# Changing an antibody Fv against a PaaI family thioesterase

The target is a bacterial PaaI family thioesterase: MENPSLPDLENWNPGADPLMQTMGFVRLLATDPEEGRACVEFEAKRHQCHSGNVIQGGFVTGWIDNAMATAVLLKTDFERVVMSLEIKVSFYRATNPGRVVAEGWVERIGKRTAFTAGLLRTPEGEILARATSTIMLGSAGK

The starting Fv, numbered sequentially along each chain: VH: QVQLVQSGAEVKKPGASVKVSCKAFGYTSTKYYIHWVRQAPGQGLEWVGWIKPKNGKTNYAQKFQGRVTMTRDTSISTAYMELSRLRSDDTAVYYCARYDGSSLGLAIWGQGTMVTVSS VL: DIQMTQSPSSVSASVGDRVTIACRASESVGYKLNWYQQRPGKAPQLLIYAADYLASGVPSRFSGSGSGTDFTLTINSLQPEDFATYYCQQYNSSPQTFGGGTKLEIK

Here is the predicted structure of the unmutated complex.
């Protein structure tokens, strides 16, 4: 019997995952498994605003966290479990409802730990926030 | 900056097999799938399948299942597509192609290999 | 298999014209649609990915639109180098499939 559980990048469909649906996943725009980089498009929705037309920072953090974690999954060919230990986000501009693109990339990776950076931008390229993260690497199938 | 270079044209009889190679130059990775796409003369593009070089996993269009075998030699950054029991309607240009890491489209293509099957 | 139907199969146009090419999927492919340009004797070149994102180096006169089953490639202000054949491609389901192509010819 083949092991049926390992993700396959060509067949990986984040849009079918209820968590990604809750996050407002729209499209996977780019993957670079060699360098460890991902670009993921989300829909920022009106009900995610805290007051006025400004998205609550927790959602911004969650989108960038997803892209950074995805970058590590790509870099490790989905052979490691990733768990964020620390996320720091600097918010440069208000995020409004509409399409947003989260980018994440690996800056350094060791046996047990990955260091990532990421950003949230508009589709047109305006940077809304930047982040870094420290990610613990575990064994697949834990 | 990644370039895919394919083997030369082939002329075959019906019932024979052909093996086309696709060698990657430049920044390469065994984690990028190599797709094979063919185009009969004057016709459109037809997807044959893909191989992941790192682990050799393949996915073939049902039309080719049982006649196509995709392999790789990662030590020389080369993917192969072998098509057996050739028929005249297998006459086509065979392309290899892959993603470039900045999109989810086939951005990098080989030059194509003409395979002619004639009796 | 998801069938991709392009229309028209060919079109004649002049430099400076605006051309629209349609692509319809037999079932939803979401956003997972690419467009390619192929000049005679050459390999295809990626133009549009994820329905409406321009590939690197592609001029802004090209644009894509649509989702689900209905997609459009638009070329504004045709240039001499745009006379080629255009293919859509879905990558939502295996086997990945291409449209039949649209040949764009100089009038």
């Amino acid at each position: 019997m083949e092991n049926p559980s390992l993700p396959d990048l060509e067949n990986w469909n984040p849009g079918a995952d209820p968590l990604m649906q809750t996050m407002g996943f729209v499209r996977l725009l780019a993957t670079d498994p060699e360098e460890g980089r991902a670009c993921v498009e989300f829909e920022a929705k009106r009900h995610q605003c805290h007051s006025g037309n400004v998205i609550q920072g927790g959602f911004v953090t969650g989108w960038i966290d997803n892209a950074m974690a995805t970058a590590v999954l790509l870099k490790t060919d989905f052979e490691r479990v990733v768990m964020s230990l620390e996320i720091k986000v600097s918010f440069y501009r208000a995020t409004n409802p509409g399409r947003v693109v989260a980018e994440g990339w690996v800056e350094r990776i060791g046996k047990r730990t990955a260091f990532t950076a990421g950003l949230l931008r508009t589709p047109e390229g305006e940077i809304l926030a930047r982040a870094t993260s420290t990610i613990m690497l575990g064994s697949a199938g834990k | 900056q990644v370039q895919l270079v394919q083997s030369g044209a082939e002329v075959k009889k019906p019932g024979a097999s052909v093996k086309v190679s696709c060698k990657a130059f430049g920044y390469t990775s065994t984690k990028y799938y190599i797709h094979w796409v063919r185009q009969a003369p004057g016709q459109g593009l037809e997807w044959v399948g893909w191989i992941k070089p790192k682990n050799g996993k393949t996915n073939y269009a049902q039309k080719f299942q049982g006649r196509v075998t995709m392999t790789r030699d990662t030590s020389i950054s080369t993917a192969y597509m072998e098509l057996s029991r050739l028929r005249s309607d297998d006459t086509a240009v065979y392309y290899c192609a892959r993603y470039d890491g900045s999109s989810l489209g086939l951005a990098i293509w080989g030059q194509g290999t003409m395979v002619t099957v004639s009796s | 298999d998801i069938q991709m139907t392009q229309s028209p199969s060919s079109v004649s146009a002049s430099v400076g014209d605006r051309v629209t090419i349609a692509c319809r999927a037999s079932e939803s492919v979401g956003y997972k649609l690419n467009w390619y340009q192929q000049r005679p004797g050459k390999a295809p070149q990626l133009l549009i990915y994820a329905a409406d994102y321009l590939a690197s180096g592609v001029p802004s006169r090209f644009s894509g639109s649509g989702s689900g089953t209905d997609f459009t490639l638009t070329i504004n202000s045709l240039q001499p180098e745009d006379f080629a054949t255009y293919y859509c491609q879905q990558y939502n389901s295996s086997p990945q499939t291409f449209g039949g192509g649209t040949k764009l010819e100089i009038k």

All structures and shifts in binding described here are computed, and none has been checked by experiment.

## Mutant 1

The changes are VH Leu104 to Pro in CDR-H3 and VL Tyr53 to Met in CDR-L2. The leucine lies against Leu28, Leu29 and Thr31 on a target strand. The tyrosine covers target Arg27 and Leu29 and hydrogen-bonds to Glu41.

The mutant scores level with the starting design, which remains the current lead. Proline only grazes the strand, and methionine keeps just the Leu29 contact. The thinner contacts do not explain why there is no apparent cost.

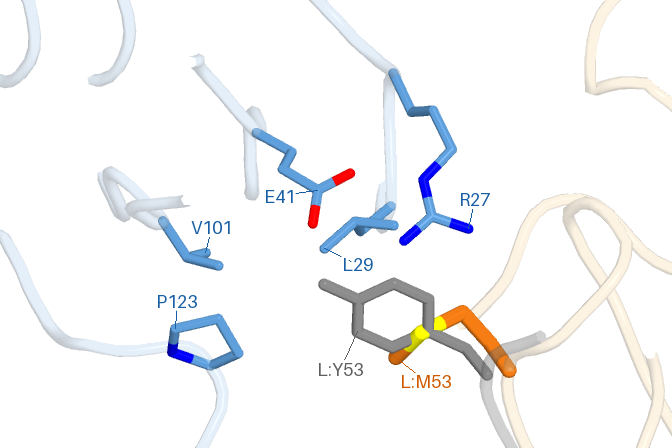
VL Tyr53 (gray) to Met (orange), with target Arg27, Leu29 and Glu41 in blue. These views use one predicted model apiece and draw its polar contacts as dashes; the text goes by what most predictions agree on, which may be fewer bonds.

## Mutant 2

VH Asn55 to Tyr alters a CDR-H2 residue with no lasting target contact, while VH Leu104 to Met replaces the leucine on the strand.

The modelled interaction gets much stronger, and both changes are carried forward. VH Tyr55 reaches target Glu2 and hydrogen-bonds to Glu79. VH Met104 spreads along target Leu28 to Thr31, now including Ala30, and its backbone hydrogen-bonds to that of Leu29. A flexible, unbranched side chain may fit the strand better, though the contributions cannot be separated here.

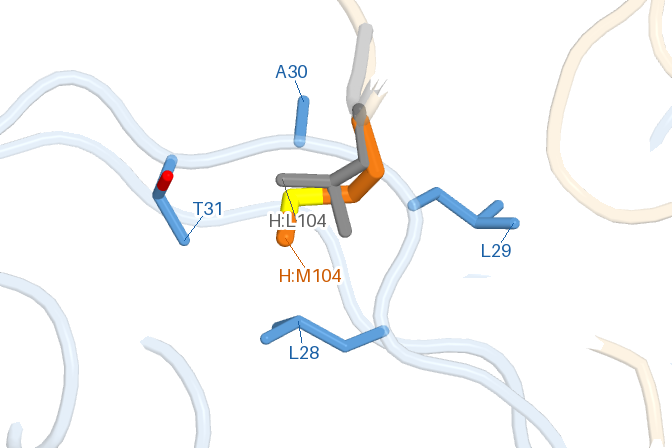
VH Leu104 to Met, beside target Leu28, Leu29, Ala30 and Thr31.

## Mutant 3

VH Gly101 to Arg adds a side chain where CDR-H3 skims target Ala30, Thr31 and Asp32.

This change is computed to be unfavorable and is dropped. The arginine forms a salt bridge with Asp32, but VH Tyr27 loses its hold on target Glu34 and Glu35. Making room for so much bulk probably costs more than the charge pair returns.

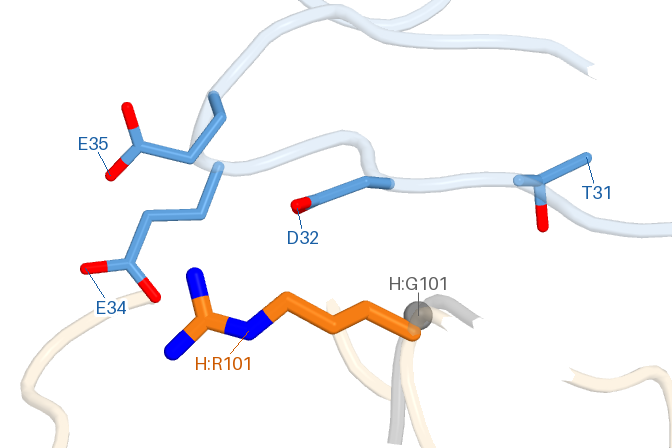
VH Gly101 to Arg, with target Thr31, Asp32, Glu34 and Glu35.

## Mutant 4

Here VH Ser103 to Tyr accompanies VL Tyr53 to Ala. The serine brushes target Leu29 to Thr31, and the VL tyrosine sits against Arg27, Leu29 and Glu41.

The pair scores below the current lead. Alanine makes no stable contact, and the new VH tyrosine only grazes Leu29. The likely problem is giving up a well-seated ring for one with little to rest on, but either change could be responsible.

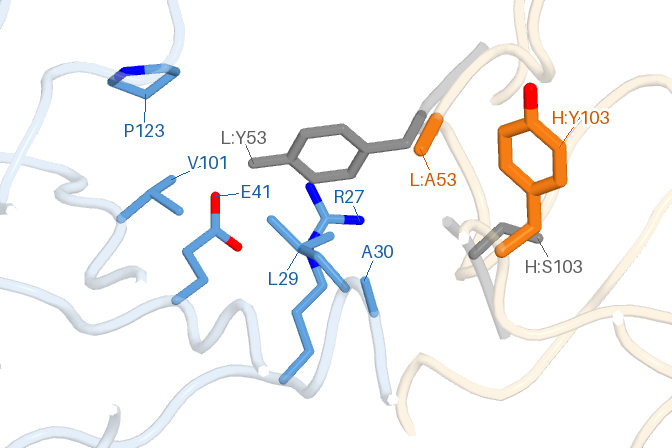
VL Tyr53 to Ala and VH Ser103 to Tyr, near target Arg27, Leu29, Ala30 and Glu41.

## Mutant 5

VH Lys54 to Tyr is combined with VH Gly101 to Asn. The CDR-H2 lysine makes salt bridges to Asp77 and Glu79 in a target loop, while the glycine passes lightly over Ala30 to Asp32.

This mutant is predicted to bind far more weakly and is set aside. It cannot be placed reliably on the target, so its contacts are unknown. Lost charge pairing and crowding at VH position 101 are both plausible causes.

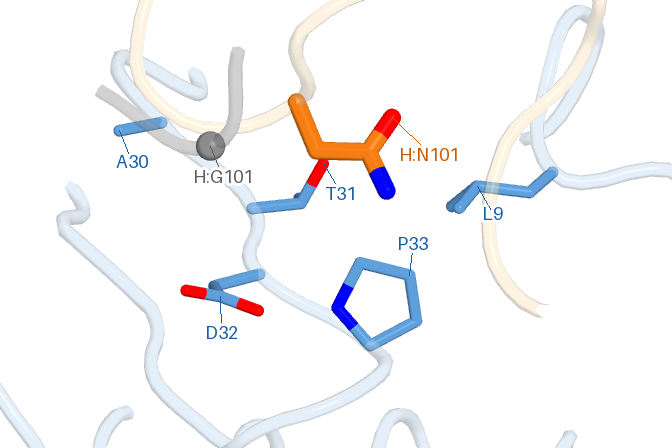
VH Gly101 to Asn, superimposed on the current lead's pose, with target Ala30, Thr31 and Asp32.

## Mutant 6

The single change is VH Tyr99 to Arg, at a CDR-H3 position in marginal contact with target Glu10.

It is predicted to stabilize the complex and joins the current lead. Arginine forms a salt bridge with Glu10. Its long, positive side chain presumably suits this acidic loop better than a neutral ring does.

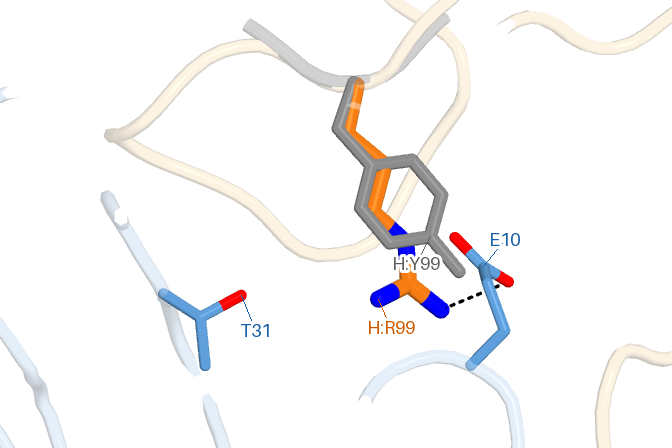
VH Tyr99 to Arg, with target Glu10 and Thr31.

## Mutant 7

This mutant pairs VH Asp100 to Gly with VL Tyr31 to Arg. The aspartate hardly reaches target Thr31. The CDR-L1 tyrosine rests on target Val26 and Arg27 and hydrogen-bonds to the target's own Arg99.

The modelled interaction gets much weaker, so neither change is kept. Neither new residue holds a contact, the Fv shifts, and VH Tyr32 lets go of target Asp32. The target's arginines may repel the incoming one, and glycine may also loosen CDR-H3.

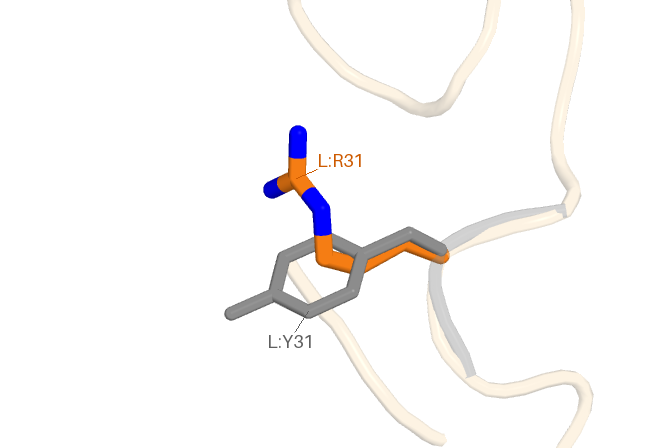
VL Tyr31 to Arg, with the earlier binder superimposed on the new pose and no target residue near enough to draw.

## Mutant 8

VH Gly101 to Glu and VH Ser103 to Tyr enlarge two small CDR-H3 residues that lightly touch the target between Leu29 and Asp32.

Together they are computed to be unfavorable, and the current lead stands. Glutamate lies against Asp32, an acid beside an acid, while tyrosine merely skims Leu29 and Ala30. Repulsion may contribute, but arginine also fares poorly at VH position 101, so size is the likelier common problem.

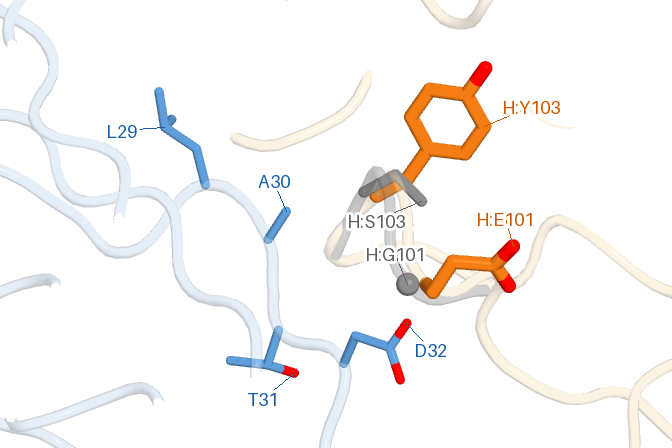
VH Gly101 to Glu and VH Ser103 to Tyr, along target Leu29 to Asp32.

## Mutant 9

VH Tyr55 to Asn restores the original residue, removing a ring that contacts target Glu2 and Glu79. With it, VH Met104 to Ile replaces the side chain covering Leu28, Leu29 and Ala30.

Predicted binding is essentially unchanged, and the current lead is retained. Asparagine makes no persistent contact, while isoleucine sits on Leu28 and forms a backbone hydrogen bond with Leu29. This suggests that VH Tyr55 is dispensable and that another hydrophobic residue can serve at VH position 104, although the changes could be offsetting each other.

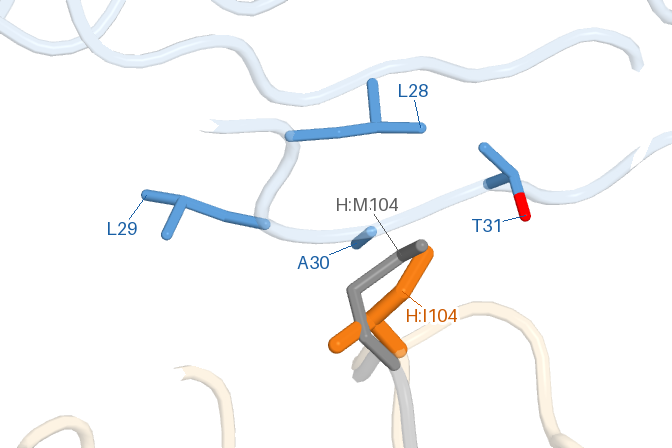
VH Met104 to Ile, beside target Leu28 to Thr31.

## Mutant 10

The changes are VH Asp100 to Leu and VL Ala51 to Arg. The old residues make only glancing contact, with target Thr31 and Arg27 respectively.

The mutant scores below the current lead. Leucine gains nothing on Thr31, the new arginine lands near target Arg27 and Arg99, and VL Tyr53 no longer rests on Glu41. Repulsion from this basic patch is the simplest reading, though losing the aspartate may matter too.

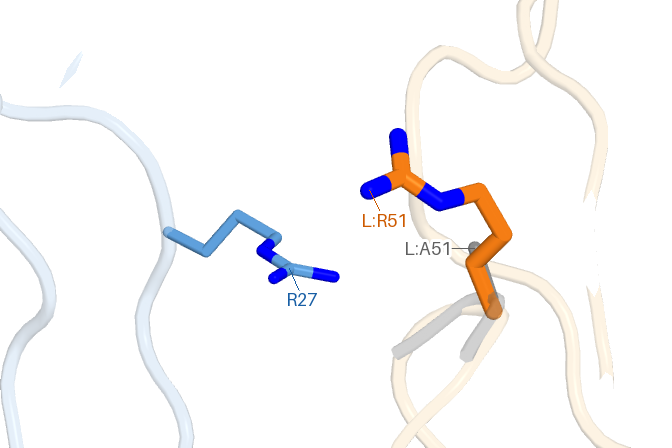
VL Ala51 to Arg, with target Arg27.

## Mutant 11

VH Ser103 to Tyr now comes with VH Met104 to Pro. The serine skims the target strand, and the methionine lies across its Leu28, Leu29 and Ala30.

The combination is predicted to destabilize the complex greatly and is discarded. Tyrosine settles on Ala30, but proline scarcely reaches Leu29, and VL Tyr49 loses that leucine as well. Lost hydrophobic contact probably contributes. Proline appears tolerated in mutant 1, but there it replaces leucine, perhaps a less useful residue, and has a different partner change.

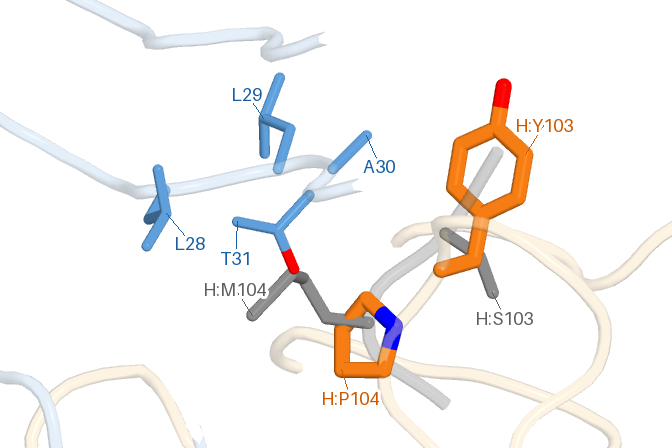
VH Met104 to Pro and VH Ser103 to Tyr, along target Leu28 to Thr31.

## Mutant 12

In CDR-H1, VH Tyr32 to Ser is paired with VH Tyr33 to Arg. The first ring lies along target Asp32 to Glu34 and the second along Asp8 to Glu10, each also hydrogen-bonding there.

This mutant is predicted to bind more weakly, so both tyrosines stay. Serine only brushes Pro33. Arginine forms salt bridges with Asp8 and Glu10, but VH Trp50 loses contact with those residues and VH Lys52 loses its bridge to Asp77. The new charge pairs apparently cannot make up for the lost aromatic contacts.

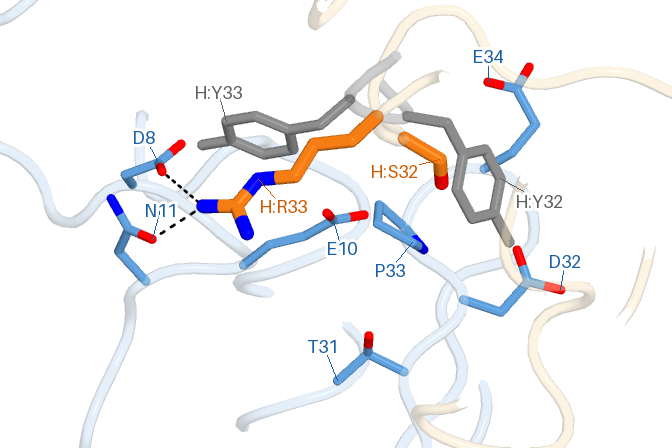
VH Tyr33 to Arg and VH Tyr32 to Ser, with target Asp8, Glu10, Asp32 and Pro33.

## Mutant 13

VH Trp50 to Asn replaces a ring resting on target Asp8 and Glu10. VL Tyr53 to Lys replaces the one over Arg27, Leu29 and Glu41.

The result is computed to be about neutral, and neither change is adopted. Asparagine hardly meets Glu10, and VH Tyr33 loses target Leu9. Lysine keeps the Leu29 contact and forms a salt bridge with Glu41, although it sits near the like-charged Arg27. That bridge may balance the losses.

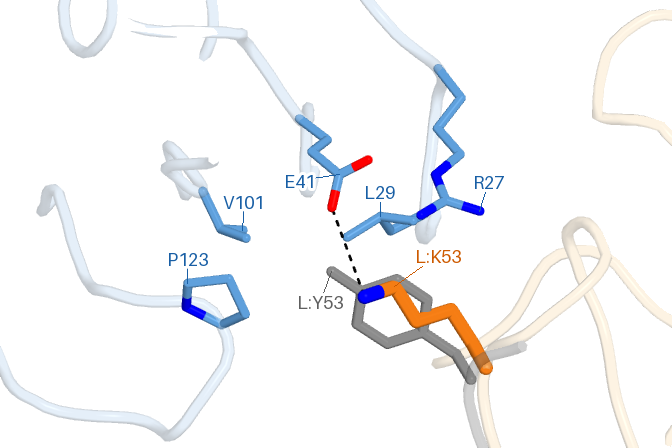
VL Tyr53 to Lys, with target Arg27, Leu29 and Glu41.

## Mutant 14

Here VH Tyr32 to Trp accompanies VL Gln96 to His in CDR-L3. The tyrosine covers target Asp32 to Glu34 and hydrogen-bonds to Asp32, while the glutamine hydrogen-bonds to Glu10.

The mutant scores above the current lead and replaces it. Tryptophan covers the same stretch but hydrogen-bonds to Glu34. Histidine rests on Glu10 and hydrogen-bonds to Asn11. VH His35 and VH Arg99 also close in on Glu10, though VH Tyr33 loses its hydrogen bond to Asp8. A snugger fit around Glu10 may explain the gain, which belongs to the pair.

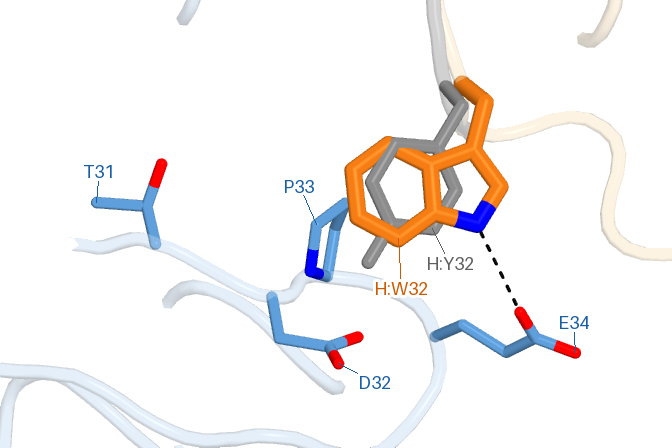
VH Tyr32 to Trp, beside target Asp32, Pro33 and Glu34.

## Mutant 15

VH Tyr27 to Gly is combined with VH Arg99 to Lys. By now the tyrosine only grazes target Glu34, whereas the arginine pairs with Glu10 and hydrogen-bonds to Thr31.

The modelled interaction stays about the same, and the current lead is kept. Glycine still grazes Glu34, and lysine preserves the salt bridge and hydrogen bonding to Thr31. Positive charge seems to be what counts at VH position 99, and the ring at VH position 27 appears to add little.

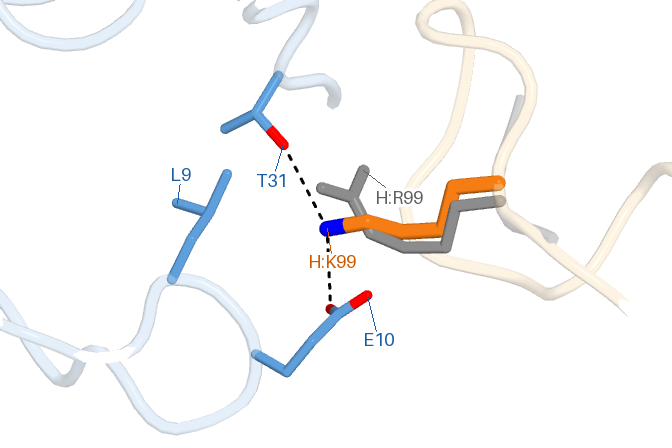
VH Arg99 to Lys, with target Leu9, Glu10 and Thr31.

## The resulting design

The best design is mutant 14: VH: QVQLVQSGAEVKKPGASVKVSCKAFGYTSTKWYIHWVRQAPGQGLEWVGWIKPKYGKTNYAQKFQGRVTMTRDTSISTAYMELSRLRSDDTAVYYCARRDGSSMGLAIWGQGTMVTVSS VL: DIQMTQSPSSVSASVGDRVTIACRASESVGYKLNWYQQRPGKAPQLLIYAADYLASGVPSRFSGSGSGTDFTLTINSLQPEDFATYYCQQYNSSPHTFGGGTKLEIK

It carries VH Tyr32 to Trp, VH Asn55 to Tyr, VH Tyr99 to Arg, VH Leu104 to Met and VL Gln96 to His. It is predicted to bind far more tightly than the starting Fv, and its interface is modelled with confidence.

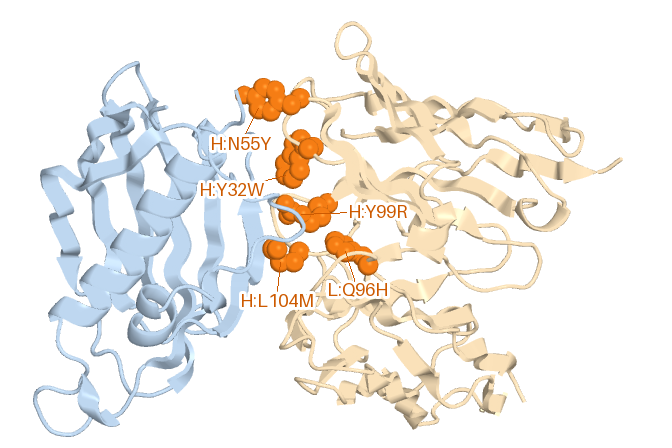
The final complex, with the target pale blue, the Fv pale orange and the changed side chains as orange spheres.

## What this target wants

The predictions favor positive side chains facing the target's acidic loops: Arg or Lys at VH 99 for Glu10, the best-isolated gain, and the retained lysines at VH 52, 54 and 57 for Asp77, Glu79 and Asp8. They also favor a hydrophobic residue such as Met or Ile at VH 104 against target Leu28 to Ala30. Aromatics at VH 32, VH 33 and VL 31, and histidine at VL 96, complete the preferred interface, though that evidence comes from paired changes. VL 53 seems to accept various side chains long enough to reach target Leu29.

The predictions disfavor enlarging VH Gly101, even to gain a salt bridge. With less certainty, they also argue against tyrosine at VH 103, proline in place of VH Met104, replacing VH Asp100, and arginine at VL 31 or VL 51 near target Arg27 and Arg99.